A nanobody against a bacterial ribosomal-protein-alanine N-acetyltransferase

A phenylalanine on one of the acetyltransferase's helices marked the binding site, among aliphatic side chains and a few charges, with a strand close by. All structures and outcomes here were computational predictions, untested by experiment.

Target sequence: MGYKLDKDEIKNGYTTEAVKRGIDIIFNDFKLHRIEANIMPKNKPSLKVVEKLGFYNEGIAYKYLKINGKWEDHIHMVLLNDKV

Starting nanobody, numbered sequentially along the chain: DVQLVESGGGLVQAGGSLRLSCAASGFNISTTLMYWGRQAPGKGREWVSGILGGVAAKAYASSVKGRFTISRDNAKNTLYLQMNNLKPEDTALYYCVKLDDGGRLSSDDADKFAYWGQGTQVTVSS

In silico complex, binder last:
């Protein structure tokens, strides 16, 4: 059943391990060079996940998207594949 | 029972735009790797763009970066591909893919670890 592994993941979204698996597929199976994520500064959980996986801050997209009537800044986080 | 149904294809002139949709059922698209692939006549399958679950990290093949945008609507459980500035070489059958956990696409058993839609045809005339 696996319910023990998935309970916190389902409740709180996606784990670092699942993101790591996706990165492996994109980099090693598909041989792509670059993965990008735009994350609001206040979204600390998402920032922690990508930081653990080696994404770096490549800059700020000021007022990138309008969310709930307000234009929100996003941090442009990037991971590069050195093997391609 | 996982199902993926693509739509939004058609005939369009070069420079035009189309938006593809992939309606997913049987799983939650917000928690898995989803991607668009395409296959032109007489050619192998080509990876186009993917989006990771959770953090919505995105990747694009170099041939489409800057012209195509992947997105998802988690409430509708639907994946999208906005295609702008289309070129004749973008002509292909476009399909969405859900990867099963533990699968690798480089193995002989790749089809056993992935779920595929039937595809939607995009034809770009010059």
């Amino acid at each position: 059943m696996g319910y023990k592994l998935d309970k916190d993941e389902i409740k709180n979204g996606y784990t670092t391990e699942a993101v790591k698996r996706g990165i492996d597929i994109i980099f090693n199976d598909f041989k792509l060079h670059r993965i990008e994520a735009n994350i609001m500064p206040k979204n600390k959980p998402s920032l922690k996940v990508v930081e653990k996986l080696g994404f770096y801050n490549e800059g700020i997209a000021y007022k990138y998207l309008k969310i709930n009537g307000k234009w929100e800044d996003h941090i442009h986080m990037v991971l590069l594949n050195d093997k391609v | 029972d996982v199902q993926l149904v693509e739509s939004g294809g058609g005939l369009v002139q070069a420079g035009g735009s189309l938006r593809l949709s992939c309606a997913a059922s049987g799983f939650n698209i917000s928690t898995t790797l989803m991607y668009w692939g395409r296959q032109a006549p007489g050619k192998g399958r080509e990876w186009v763009s993917g989006i990771l679950g959770g953090v919505a990290a995105k990747a694009y093949a170099s041939s489409v970066k800057g012209r195509f945008t992947i997105s998802r609507d988690n409430a509708k459980n639907t994946l999208y591909l906005q295609m702008n500035n289309l070129k004749p070489e973008d002509t292909a059958l476009y399909y969405c893919v859900k990867l099963d956990d533990g699968g690798r696409l480089s193995s002989d058993d790749a089809d056993k670890f992935a779920y595929w839609g039937q595809g939607t045809q995009v034809t770009v005339s010059s």

In this first baseline, binder Y35, W47 and L105 gathered around that phenylalanine, target F30. Binder L33, L52 and L99 covered the helix around target I25 and I26, while binder K58 made a backbone hydrogen bond to strand residue E36. Substitution positions below always refer to the binder.

A mutant with G to I at position 53, A to M at 59 and R to Y at 104 was compared with the baseline, and its predicted binding was far worse. It had no reliable pose. Small side chains had grown where space may have been tight, and binder R104's salt bridges to target D24 and D29 were forfeited, but no single cause was isolated.

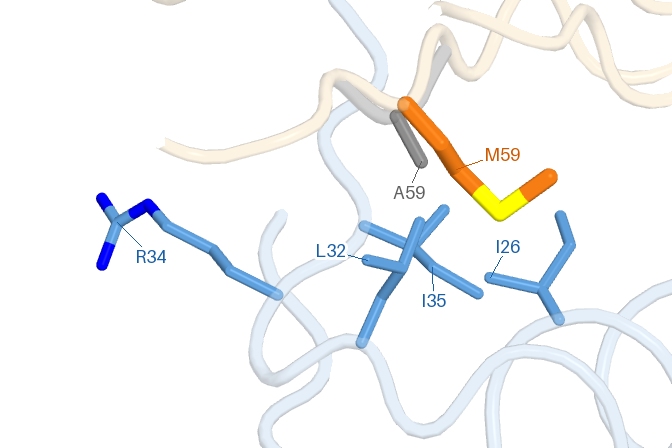
A to M at 59 on the earlier pose beside target I26, L32, R34 and I35, with the old side chain gray, the new orange and target residues blue. In every panel, a dashed line is a polar contact in that particular model; the text goes by what most predictions agree on, which may be fewer bonds.

With V to M at position 55, modelled binding dropped sharply. The CDR2 valine had nestled against target V19, S46, V49 and V50, whereas the mutant could not be placed confidently. The longer methionine may not have fitted with the rest of the loop unchanged.

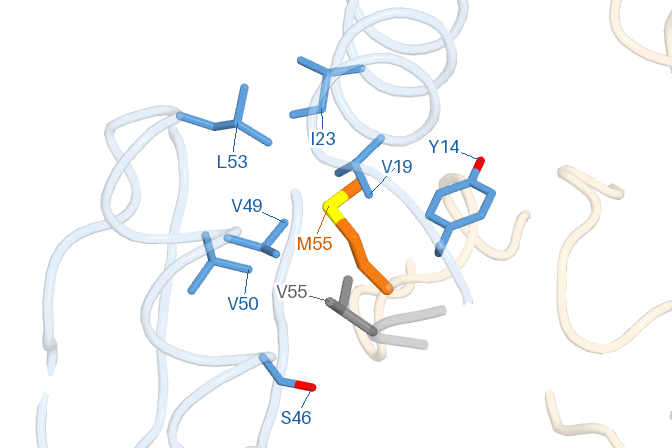
V to M at 55 on the earlier pose, near target V19, S46, V49 and V50.

Between the baseline and L to M at position 105, neither was the better predicted binder. The CDR3 leucine had rested on target F30, and methionine kept no steady contact, suggesting that this packing contributed little at that stage.

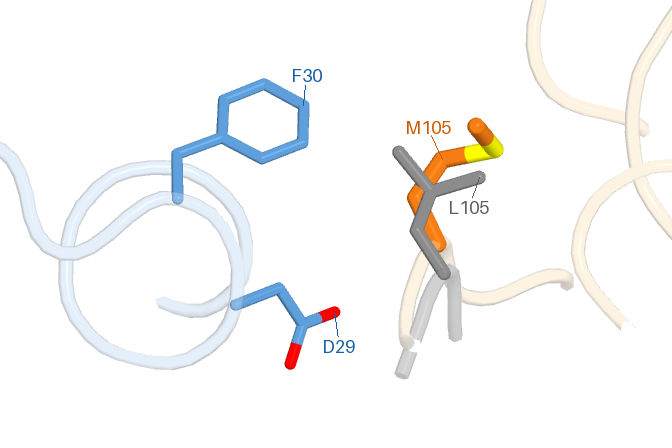
L to M at 105, with target D29 and F30.

Bearing S to K at position 106, the nanobody was expected to bind about as strongly as before. Neither side chain at this CDR3 position steadily touched the target, so the added charge apparently had no partner.

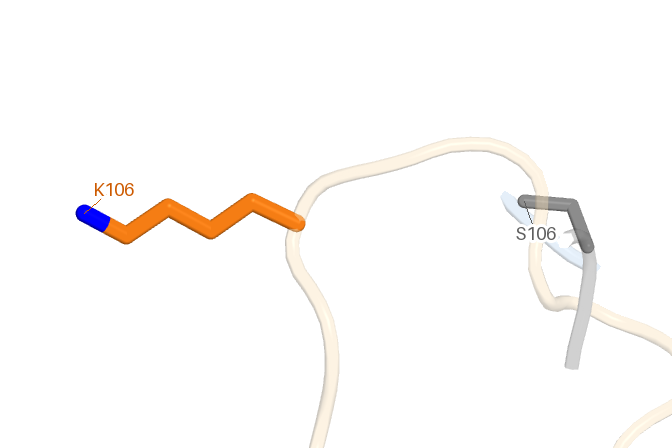
S to K at 106, with the old binder laid onto the new pose and no target residue nearby.

For L to Y at position 99, the binding outlook was likely neutral. The pose shifted, but tyrosine lay against target I25 as leucine had. Either an aliphatic or an aromatic surface seemed adequate here in CDR3.

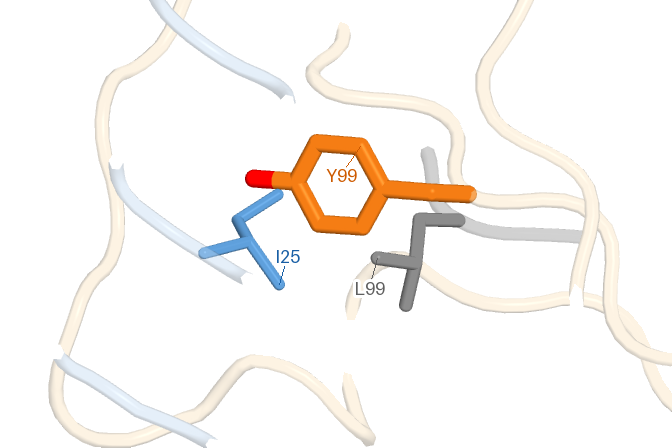
L to Y at 99, with target I25.

With G to D at position 54, the interface was predicted to bind far worse. The CDR2 glycine had only grazed target Y14, and the mutant lacked a dependable pose. Aspartate may have crowded the site or disfavored a backbone turn that glycine allowed.

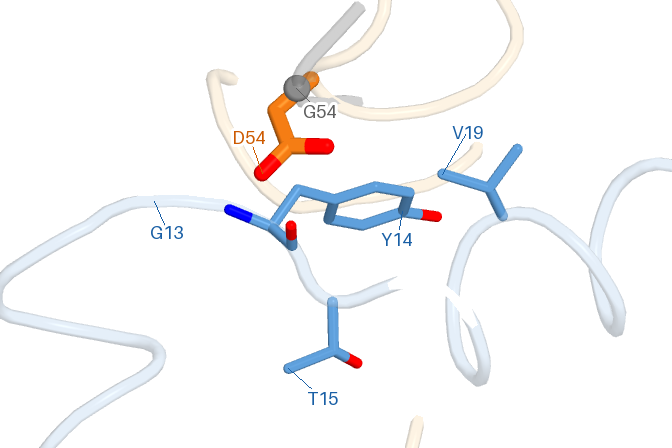
G to D at 54 on the earlier pose, near target G13, Y14, T15 and V19.

A mutant combining V to M at position 55, A to L at 57 and A to P at 110 was judged a far better binder by prediction, and became the baseline. Where alanine had skimmed the target's strand, binder L57 now packed against I35 and A37. Binder M55 met target Y14, V19 and S46, while P110, like the alanine before it, made no steady contact.

The pose shifted too. Binder Y35 and A59 took over packing on target L32 from W47, and binder Y60 gained a backbone hydrogen bond to target H33. Binder L52 left target I26, and binder K65 lost its salt bridge to E36. Since methionine alone had fared badly, its fit apparently depended on the accompanying substitutions, plausibly the leucine.

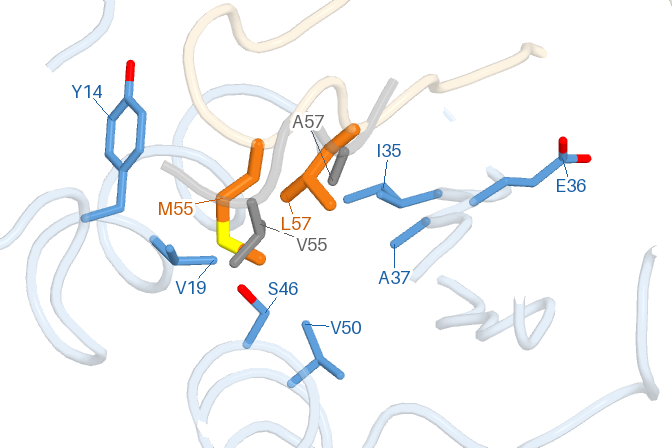
V to M at 55 and A to L at 57, with target Y14, V19, I35, A37 and S46.

With L to T at position 33 and A to I at 59, modelled binding fell steeply, leaving no trustworthy pose. Binder L33 had covered target I25, and A59 had fitted against target L32 and I35. Lost hydrophobic cover, crowding by the branched isoleucine, or both could have been responsible.

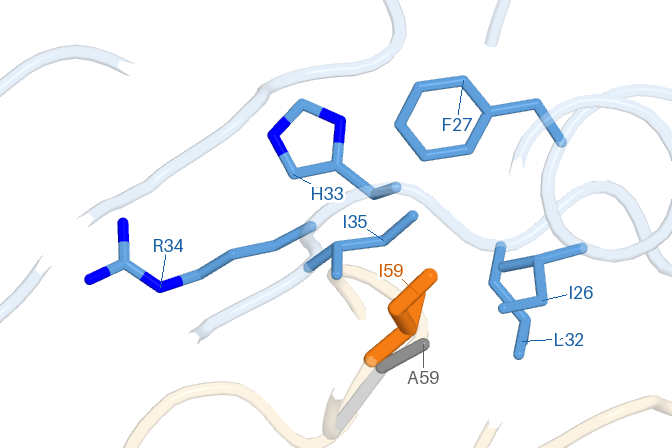
A to I at 59 on the earlier pose, near target I26, L32 and I35.

Between the baseline and a mutant with S to R at position 30 and A to L at 114, the better predicted binder was the mutant, which was carried forward. Neither original residue had steadily touched the target. Binder R30 still did not, and L114 merely brushed target F30, so the contacts did not explain the gain.

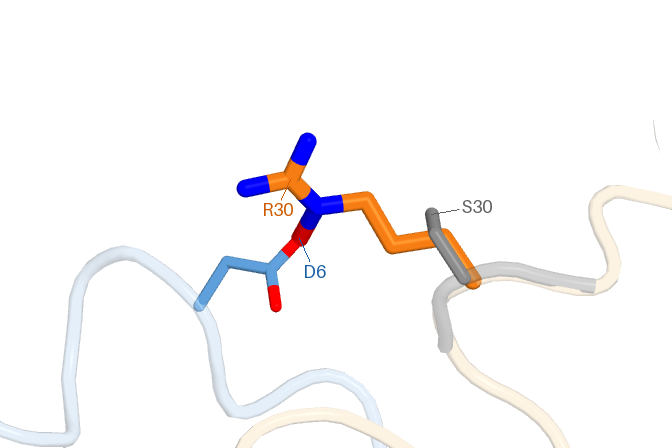
S to R at 30, with target D6.

Bearing G to A at position 53, G to I at 54 and A to G at 59, the nanobody was expected to bind far less strongly. No convincing pose emerged. The glycines had made no steady contact but may have shaped CDR2, and glycine at 59 removed the methyl group that met target I26 and L32.

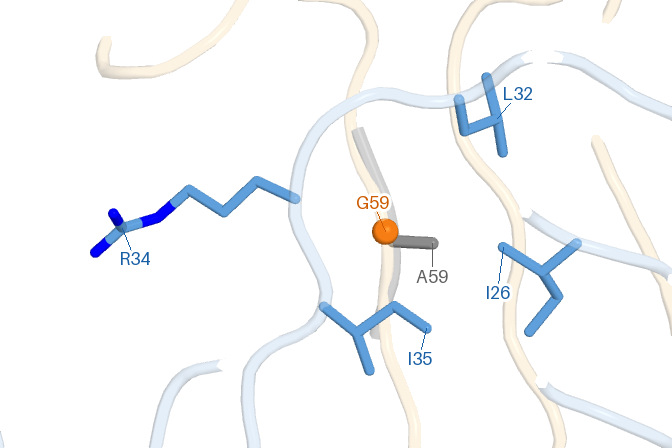
A to G at 59 on the earlier pose, near target I26, L32, R34 and I35.

For A to D at position 59 with L to I at 105, the binding outlook was strongly negative, and the pose was uncertain. Aspartate put a charge where alanine had faced target I26 and L32, a likely penalty. Isoleucine might also have disturbed position 105, where leucine by now lay against target D29 and F30 and made a backbone hydrogen bond to D29.

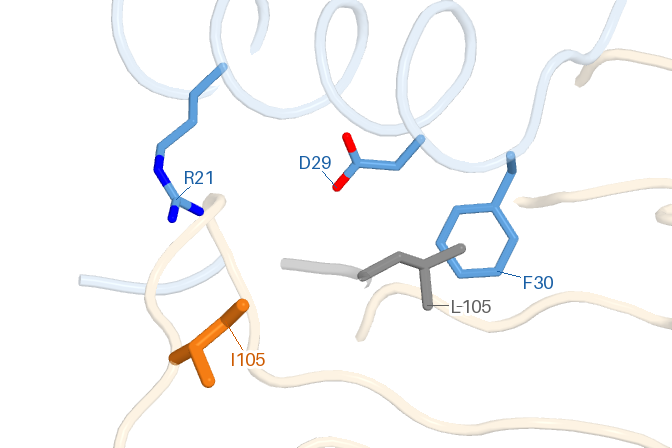
L to I at 105 on the earlier pose, near target R21, D29 and F30.

With Y to F at position 35, the interface was predicted to bind better, and this mutant became the baseline. Both rings at this CDR1 position packed against target I26, F30 and L32. Only the hydroxyl was removed, suggesting that a polar group was costly to bury in this hydrophobic patch.

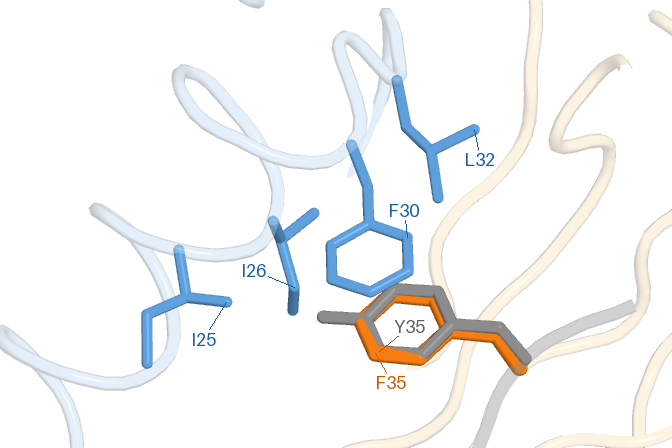
Y to F at 35, with target I25, I26, F30 and L32.

A mutant with A to S at position 56 and L to E at 57 was compared with the baseline, and its computed binding was far worse, with no reliable pose. Binder A56 had only skimmed target E36, whereas L57 had sat among target I23, I35 and A37. Burying a carboxylate there seemed the likelier cause, though it was not tested alone.

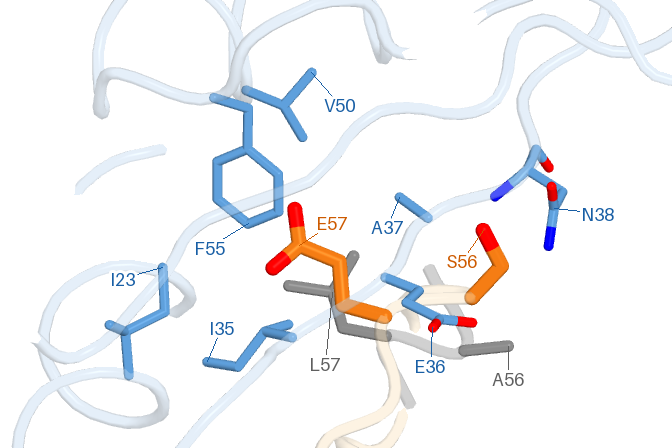
L to E at 57 and A to S at 56 on the earlier pose, near target I23, I35, E36 and A37.

With R to H at position 104, modelled binding held steady. Arginine had formed salt bridges with target D24 and D29 and leaned on I25, while histidine scarcely reached D29. Those bridges thus seemed dispensable, perhaps because water competed for the charges.

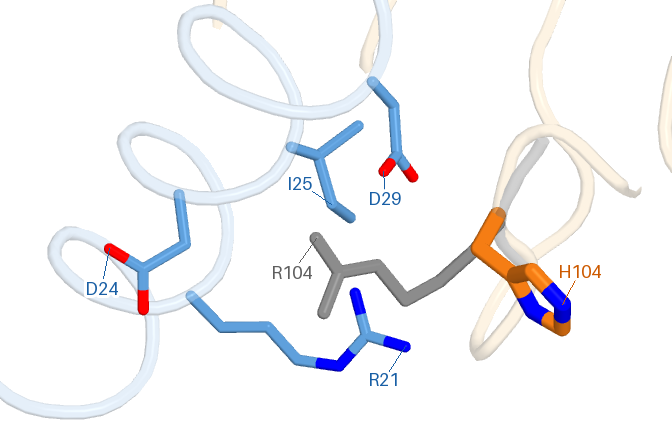
R to H at 104, with target R21, D24, I25 and D29.

Between the baseline and a mutant with G to E at position 50 and L to Q at 105, the baseline was by far the better predicted binder. The mutant could not be placed confidently. Binder G50 had lain just beside target L32, perhaps leaving no room for glutamate, and glutamine brought a polar amide to where leucine had covered target F30.

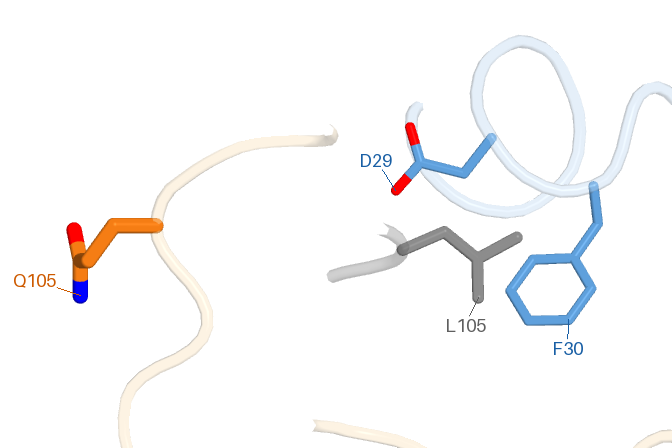
L to Q at 105 on the earlier pose, near target D29 and F30.

Bearing F to W at position 35, the nanobody was expected to bind far less strongly, and it lost its defined pose. The indole was probably too large for the space among target I26, F30 and L32, which had suited phenylalanine better than tyrosine as well.

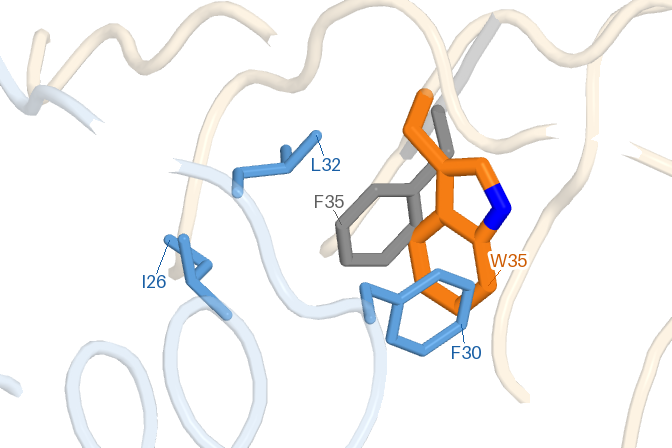
F to W at 35 on the earlier pose, near target I26, F30 and L32.

For L to D at position 52, A to I at 56 and A to P at 59, the binding outlook was strongly negative, with no credible pose. Aspartate replaced hydrophobic packing on target V19 and G22, and isoleucine added bulk near E36. Proline might have distorted the backbone between binder K58 and Y60, both hydrogen-bonded to the target's strand. These effects could not be separated.

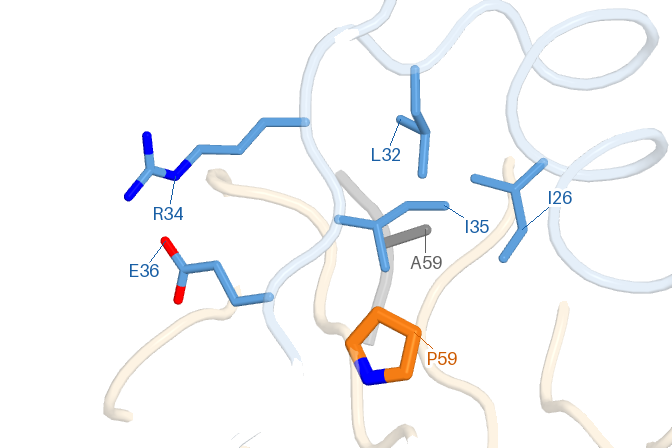
A to P at 59, with target I26, L32, R34, I35 and E36.

The best design carried R30, F35, M55, L57, P110 and L114. It had a confidently modelled interface and far better predicted binding than the start.

Final sequence: DVQLVESGGGLVQAGGSLRLSCAASGFNIRTTLMFWGRQAPGKGREWVSGILGGMALKAYASSVKGRFTISRDNAKNTLYLQMNNLKPEDTALYYCVKLDDGGRLSSDDPDKFLYWGQGTQVTVSS

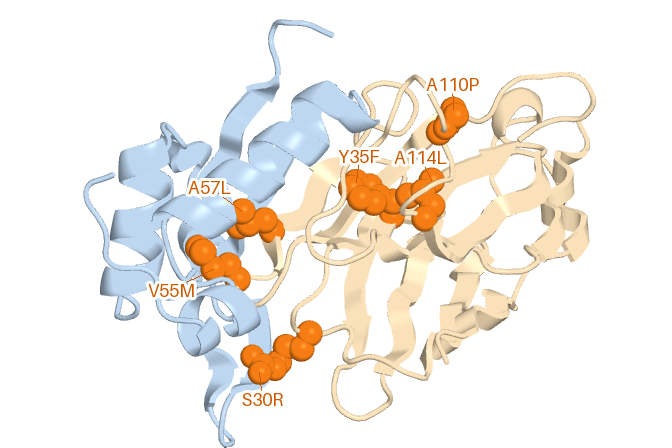
The final complex, with the target pale blue, the binder pale orange and side chains that differ from the start as orange spheres.

The predictions favored hydrophobic cover of closely matched size. Target I26, F30 and L32 preferred phenylalanine at binder position 35 over tyrosine and especially tryptophan. Target I23, I35 and A37 accommodated leucine at 57, and methionine at 55 fitted against V19, S46 and V49, although it was favorable only alongside L57 and P110. Binder leucines 33, 52, 99 and 105 extended the cover, and binder K58 and Y60 paired backbone to backbone with the target's strand at H33, R34 and E36.

The predictions also favored retaining binder G54 and, less certainly, G50, G53 and A59, which were only ever changed in combination. Mutants that put acidic residues against the hydrophobic surface consistently fared badly. CDR3 was more forgiving, accepting single substitutions at 99, 104, 105 and 106, even at the cost of salt bridges.